Tuning a nanobody against a HIT family protein

The target was a HIT family protein from the Bacteroidota/Chlorobiota group.

Target sequence: MKKEDCIFCNIESGAIILNNEMGFVIKDKYPQSKGHLLIIPNDHYENYFDLPEDIRNSLWDLADKAKLLCDSELSPPGYNININNGRSAGQIVMHAHIHLIPRYAK

Starting nanobody sequence: QLQLVESGGGLVQAGGSMRLSCAASGSIRTLAMGWHRQAPGKQRELVAAIFFDVTNYDDSVKGRFTISRDNTKNTVYLQMNSLKVEDTAVYYCARETWLENKADYWGQGTQVTVSS

Predicted structure:
Amino acid sequence: MKKEDCIFCNIESGAIILNNEMGFVIKDKYPQSKGHLLIIPNDHYENYFDLPEDIRNSLWDLADKAKLLCDSELSPPGYNININNGRSAGQIVMHAHIHLIPRYAK
Amino acid sequence: QLQLVESGGGLVQAGGSMRLSCAASGSIRTLAMGWHRQAPGKQRELVAAIFFDVTNYDDSVKGRFTISRDNTKNTVYLQMNSLKVEDTAVYYCARETWLENKADYWGQGTQVTVSS
Repeated sequence: MKKEDCIFCNIESGAIILNNEMGFVIKDKYPQSKGHLLIIPNDHYENYFDLPEDIRNSLWDLADKAKLLCDSELSPPGYNININNGRSAGQIVMHAHIHLIPRYAK
Repeated sequence: QLQLVESGGGLVQAGGSMRLSCAASGSIRTLAMGWHRQAPGKQRELVAAIFFDVTNYDDSVKGRFTISRDNTKNTVYLQMNSLKVEDTAVYYCARETWLENKADYWGQGTQVTVSS
């Protein structure tokens, strides 16, 4: 199910880096680091905890591939994985998404 | 250093089929790989790309071309069906860098000529 006023429901196909049957990967518009990616379900769910199990598992399969892509192209020594659930946790786009954030050493 | 060698090109009649192969000198299992083409007087353009089971195609070849790979042979394939005269080009294999929309480790290319 998609919502007309949701930016993640209306992503242009040219912005999609990876996808599968249930989700897709794009670059974060305001990246915290080089290579910051978002893993997003096709269907509109506001909260990660509302995701059906099959969709949730599919997103982690995509996250694994997104990490491998970052390894191949950027070779970061580490990653943060972050999920903001609710406005009080800093969620701005109310469509569930997983942040994959490469981290570079100091 | 990765080396790529294309093969399978040649002359084919419009409506025909042809399969290109790209043999890599090392493992391509974790790489994004692609086929590009350069028609006479034009810039080199991406035709198809593959990363694991994810594929991308240029709109002009969707439904006619299929990219695939055999990781045990370190080989990428381009199956070209329903060929048109405008598909005439030198076809190049490359490793794709999808985060930057670039390609590197180019092969030397194989000529595909589609006659009417």

All structures and binding effects described here were predicted by computer, not measured in a laboratory.

The first round tested E96H in the binder's CDR3 loop (numbered sequentially along the chain, not by an antibody scheme), and predicted binding worsened. The glutamate had only grazed the target's E73, yet with histidine the nanobody could not be placed reliably on the target. So faint a contact did not explain the loss. The starting design remained the running best.

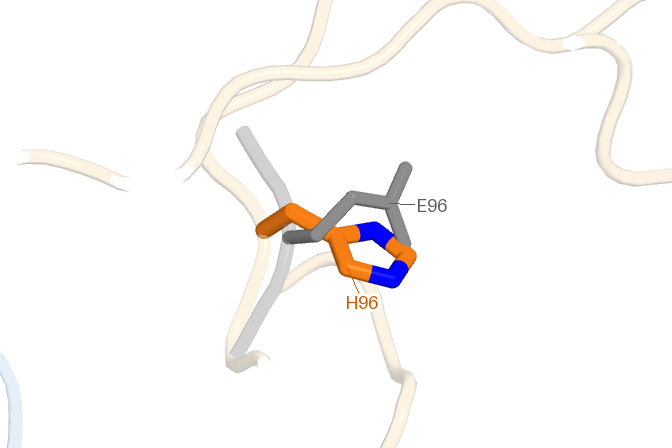
E96H up close, with no target residue near enough to draw; close-ups show the old side chain in gray, the new one in orange and any target residues in blue. These views use one predicted model apiece and draw its polar contacts as dashes; the text counts only contacts that most of the models share.

Once F51W was made in CDR2, the binder was predicted to bind more loosely. The phenylalanine had rested against the target's L18, L68 and L69, a hydrophobic patch spanning a strand and a helix. The tryptophan variant had no dependable binding pose. Tryptophan is also aromatic, so its larger ring may simply have been a poor fit among these leucines.

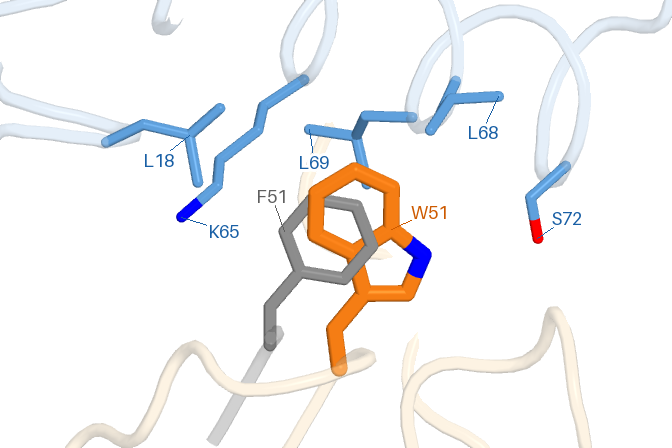
F51W with target residues L18, K65, L68, L69 and S72.

Relative to the running best, L99K in CDR3 made the nanobody a poorer predicted binder. The leucine had nestled among the target's L37, L69, C70, E73 and L74, while its backbone hydrogen-bonded to K27 and E73. With lysine, no convincing complex emerged, probably because burying a charge in such a greasy site is costly.

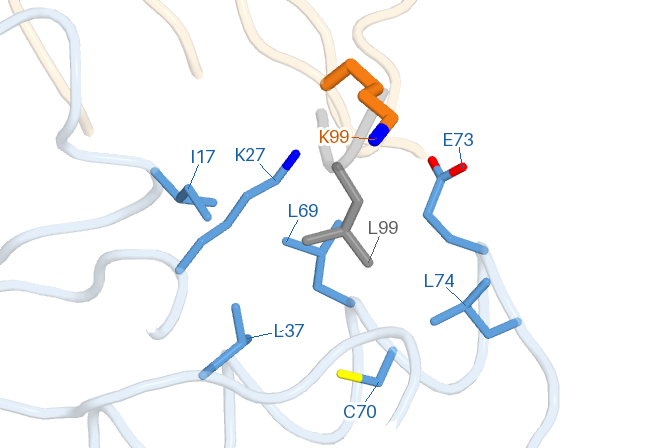
L99K with target residues I17, K27, L37, L69, C70, E73 and L74.

With T30V in CDR1, the binder was expected to grip about as tightly as the running best. Threonine had only brushed the target's S72, whereas valine hydrogen-bonded to it through its own backbone. A backbone bond requires no particular side chain, and this one brought no clear advantage, so T30 stayed.

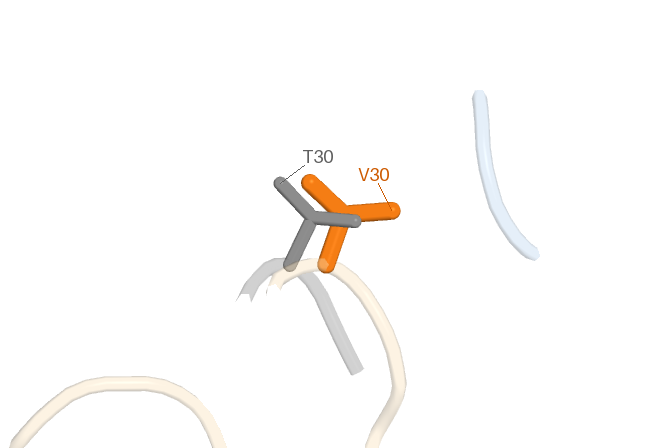
T30V, with no target residue close enough to be drawn.

The next mutation was V54N in CDR2, and predicted binding improved. Asparagine kept valine's contact with the target's L18 and added a hydrogen bond to the backbone of N19 on the same strand. An amide can satisfy an exposed backbone group as valine cannot, which plausibly explained the gain. Elsewhere, the binder's W98 gained a hydrogen bond to the backbone of target I17, binder L99 traded target C70 for I17, and binder F51 lost contact with target L68. This variant became the running best.

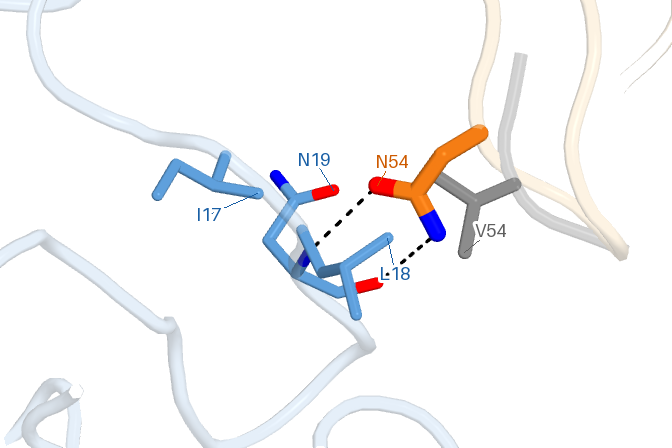
V54N with target residues I17, L18 and N19.

When L99K was tried on this new background, the binder was predicted to bind far more loosely. Here the leucine had lain against the target's I17, L69, E73 and L74, with the same backbone bonds to K27 and E73. Lysine again left the binding pose uncertain. The gain at binder position 54 evidently could not compensate, and leucine was retained.

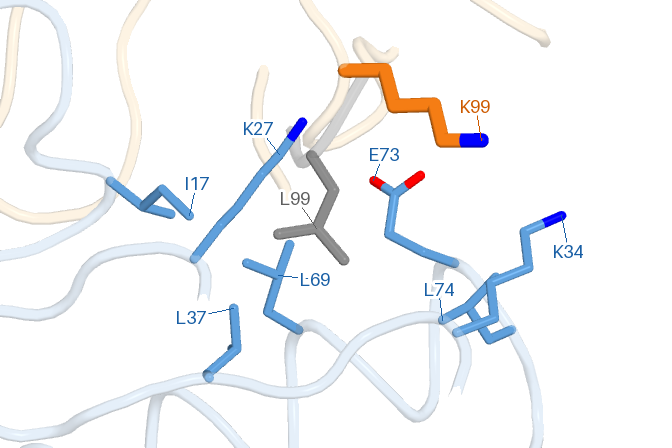
L99K with target residues I17, K27, K34, L37, L69, E73 and L74.

Compared with the running best, F51P made the nanobody a far poorer predicted binder. The ring had been touching the target's L18, K65 and L69, and the proline variant could not be positioned with any certainty. Proline offers much less hydrophobic surface and restricts the backbone. Together with the tryptophan result, this suggested a site suited to phenylalanine's particular size and shape.

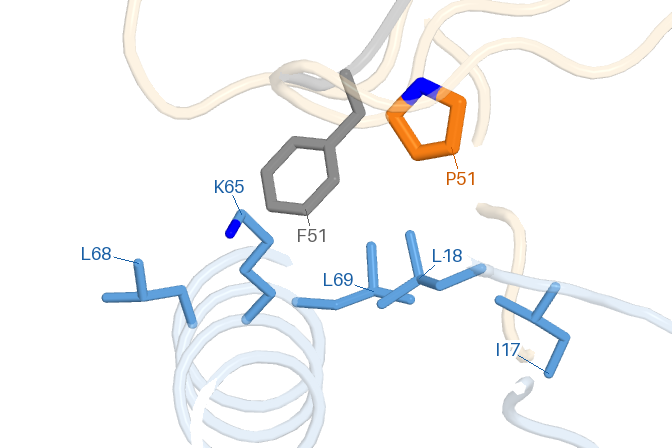
F51P with target residues I17, L18, K65, L68 and L69.

Once L99H was made, the modelled grip was far looser than that of the running best. No trustworthy arrangement replaced leucine's contacts with the target's I17, L69, E73 and L74 or its backbone bonds. Histidine is usually uncharged, so charge was probably not the only issue at this position: the site appeared to favor a nonpolar, aliphatic side chain.

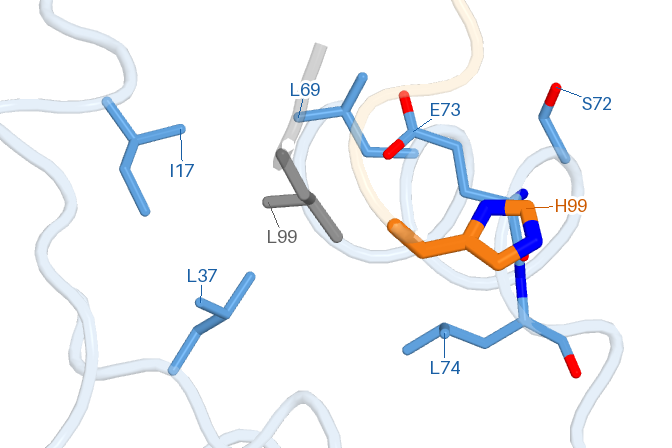
L99H laid onto the earlier design's pose, with target residues I17, L37, L69, S72, E73 and L74.

The following round brought N54Q, and predicted binding held. Glutamine preserved both the contact with the target's L18 and the hydrogen bond to the N19 backbone. It also bonded to the N19 side chain, while the binder's W98 lost contact with target L18. Either amide seemed able to do the job, and the running best kept asparagine.

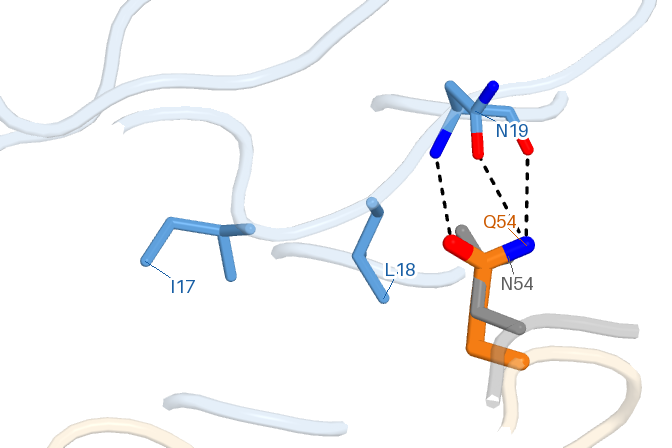
N54Q with target residues I17, L18 and N19.

With W98E in CDR3, the binder was computed to bind far more loosely. Tryptophan had covered the target's L18 and L69, donated a hydrogen bond to the I17 backbone and bonded to E73 through its own backbone. The glutamate variant gave no reliable complex. The likely causes were the loss of a broad nonpolar ring and the arrival of a negative charge near those leucines and the acidic E73.

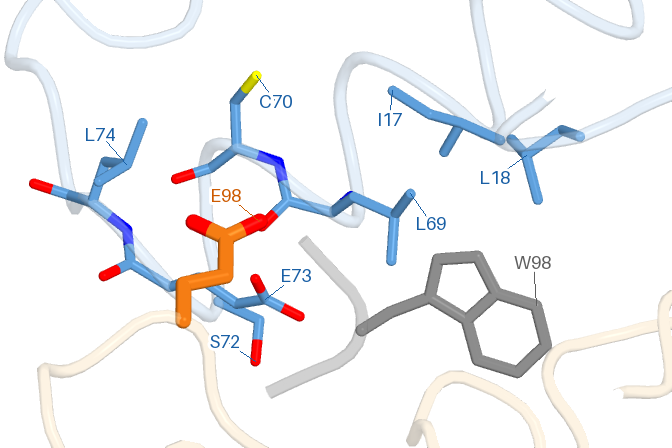
W98E laid onto the earlier design's pose, with target residues including I17, L18, L69 and E73.

Relative to the running best, E100F in CDR3 made the nanobody a better predicted binder. Glutamate had made only glancing contact with the target's E73, a like charge. Phenylalanine instead leaned against the target's L74 and K34, whose long hydrocarbon stem can support a ring. Added hydrophobic contact, relief of repulsion or both may have helped. The mutation was carried forward alongside V54N.

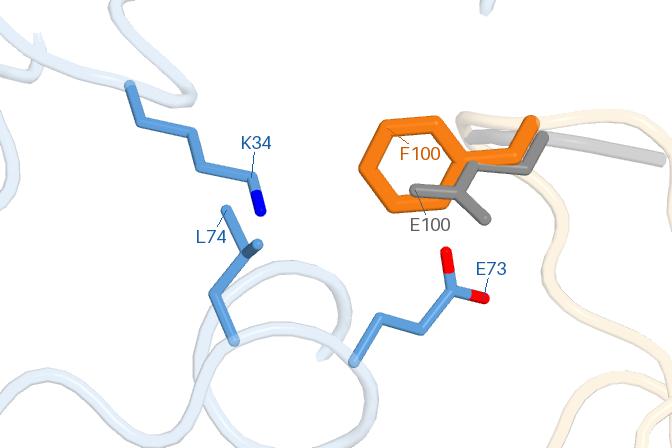
E100F with target residues K34, E73 and L74.

After R95H in CDR3, the binder was expected to grip more loosely than the running best. Arginine had hydrogen-bonded to both the backbone and the side chain of S72 on the target's helix. Histidine scarcely reached that serine, presumably because it was too short to make the same bonds. Arginine stayed.

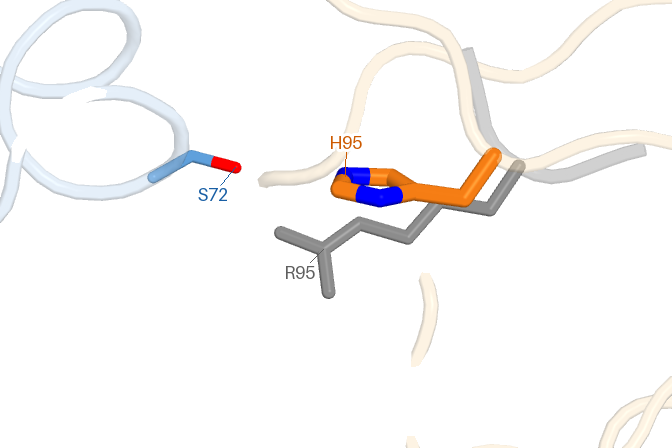
R95H with target residue S72.

Next came L31N in CDR1, and predicted binding worsened. Leucine had only skimmed the target's S72, and asparagine formed a hydrogen bond to it. However, the binder's R95 lost its bond to the S72 backbone, and binder L99 lost contact with target L37. The new hydrogen bond seemed to cost more elsewhere than it contributed, and the mutation was dropped.

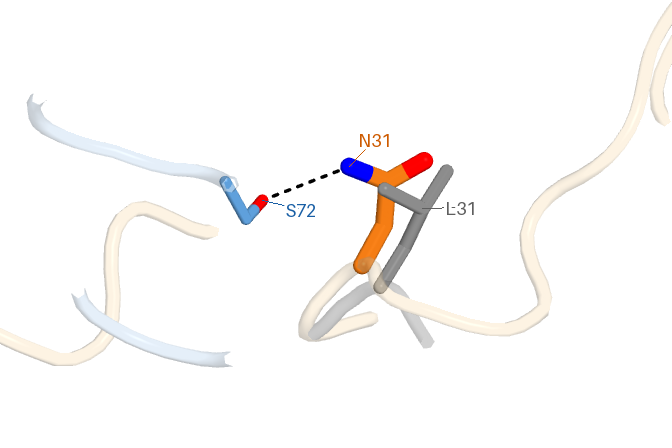
L31N with target residue S72.

Once W98T was introduced, the binder was predicted to bind more loosely. Threonine touched the target's I17 and L69, kept the backbone bond to E73 and added a side-chain bond to it. But tryptophan's hydrogen bond to the I17 backbone disappeared, and the binder's L99 came away from target I17 and L37. The large ring, which was retained, may therefore have helped to seat its neighbor as well.

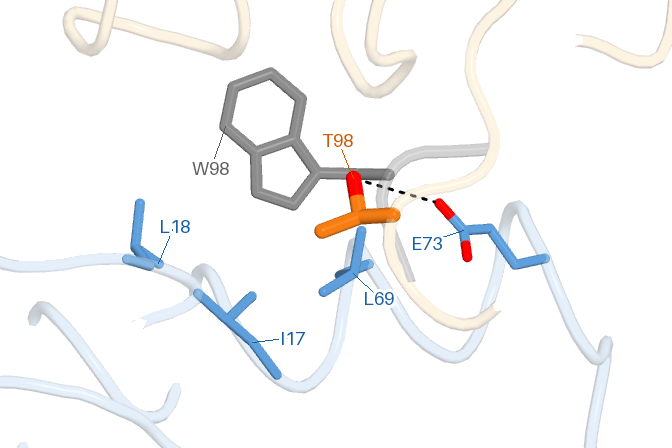
W98T with target residues I17, L18, L69 and E73.

Against the running best, F52L in CDR2 made the nanobody a better predicted binder. Phenylalanine had contacted the target's K65 and L68, whereas leucine touched only K65. Meanwhile, binder F51 regained target L68, and the backbone of binder T30 bonded to target S72. In exchange, binder R95 lost its bond to the S72 backbone and binder L99 lost target I17. The smaller side chain may have let the loops settle better on the helix, though these mixed changes gave no clear explanation. F52L joined the running best.

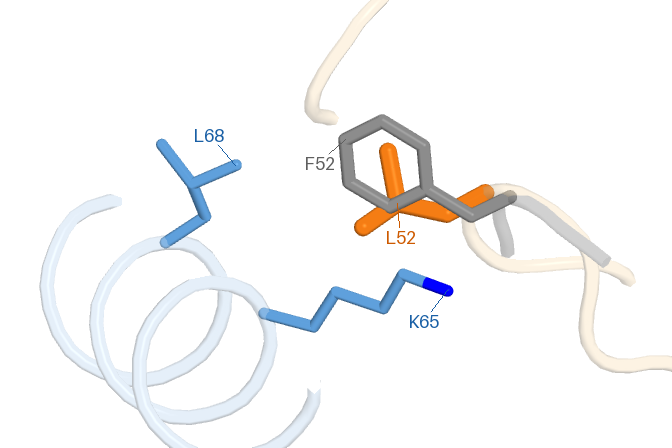
F52L with target residues K65 and L68.

With R95Y, the modelled grip was far looser than that of the running best. Arginine was by then only just touching the target's S72, yet the tyrosine variant had no credible pose. That contact alone did not account for so large a drop. As with histidine, a rigid ring may have been a poor substitute for a long, flexible, positively charged side chain.

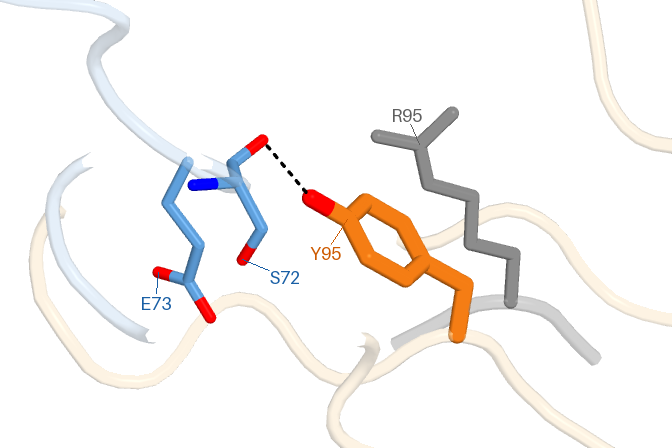
R95Y with target residues S72 and E73.

The next round tested N56R in CDR2, and predicted binding improved. Asparagine had made no consistent contact with the target, while the longer arginine lightly touched its I16 and I17. The binder's R95 also recovered its hydrogen bond to the backbone of target S72. The new contacts were too slight to explain much, so the benefit may have been partly indirect. The mutation was kept.

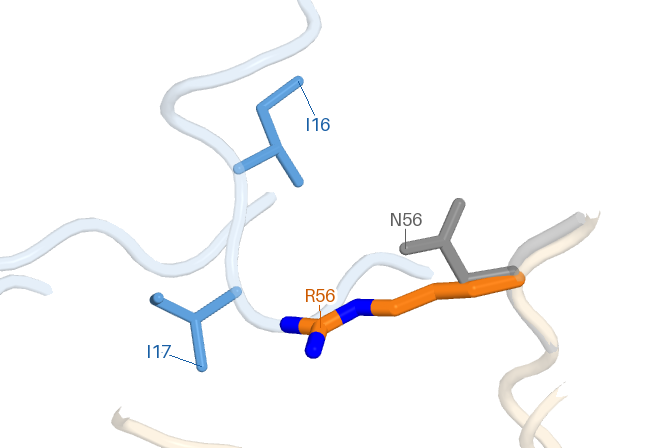
N56R with target residues I16 and I17.

Once T30L was made, the binder was expected to grip about as tightly as the running best. Leucine kept threonine's backbone hydrogen bond to the target's S72 and added contact with L68. As with valine earlier, the identity of this side chain seemed to matter little, and threonine remained.

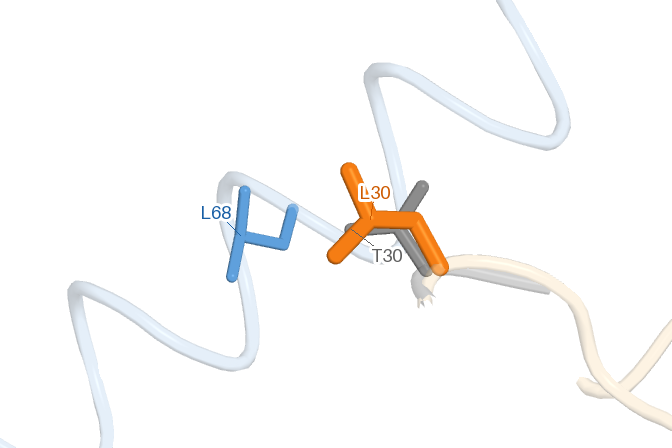
T30L with target residue L68.

The best design overall carried F52L/V54N/N56R/E100F. It was predicted to bind far better than the starting nanobody, and its interface was modelled with confidence.

Final nanobody sequence: QLQLVESGGGLVQAGGSMRLSCAASGSIRTLAMGWHRQAPGKQRELVAAIFLDNTRYDDSVKGRFTISRDNTKNTVYLQMNSLKVEDTAVYYCARETWLFNKADYWGQGTQVTVSS

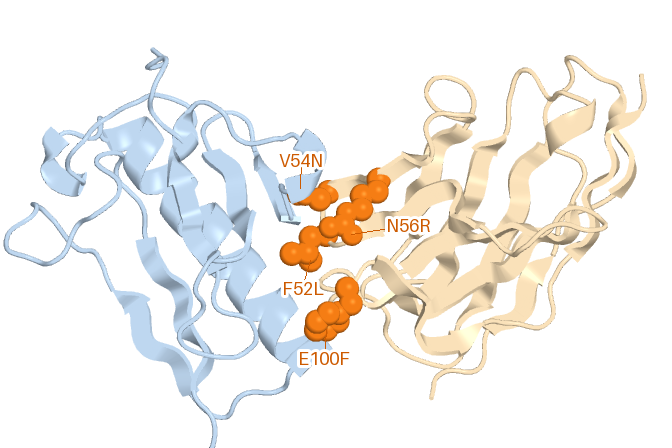
The whole final complex, with the target in pale blue, the binder in pale orange and the side chains that differ from the start as orange spheres.

Taken together, the predictions favored a binder that covered the target's hydrophobic surface at L18, L37, L68, L69 and L74 with well-fitted nonpolar side chains. The binder's F51, W98 and L99 formed that core, with a phenyl ring at 51, a broad ring able to donate a hydrogen bond at 98 and an aliphatic side chain at 99. Phenylalanine at binder position 100 extended the coverage at target L74, while leucine suited binder position 52 better than phenylalanine did.

Around that core, the predictions favored an amide at binder position 54 to bond with the backbone of target N19, arginine at 95 to reach target S72, and arginine at 56 near target I16 and I17. The binder's D53 formed a salt bridge with target K65 in both the starting and final designs, although no mutation tested its importance. Binder position 30 accepted threonine, valine or leucine.

On the binder, the predictions argued against charged or polar replacements at 98 and 99, tryptophan or proline at 51, rings at 95, histidine at 96 and asparagine at 31. They also gave no reason to pursue an extra hydrogen bond for its own sake: the favored designs added polar contacts while keeping F51, W98 and L99 seated on the target's leucines.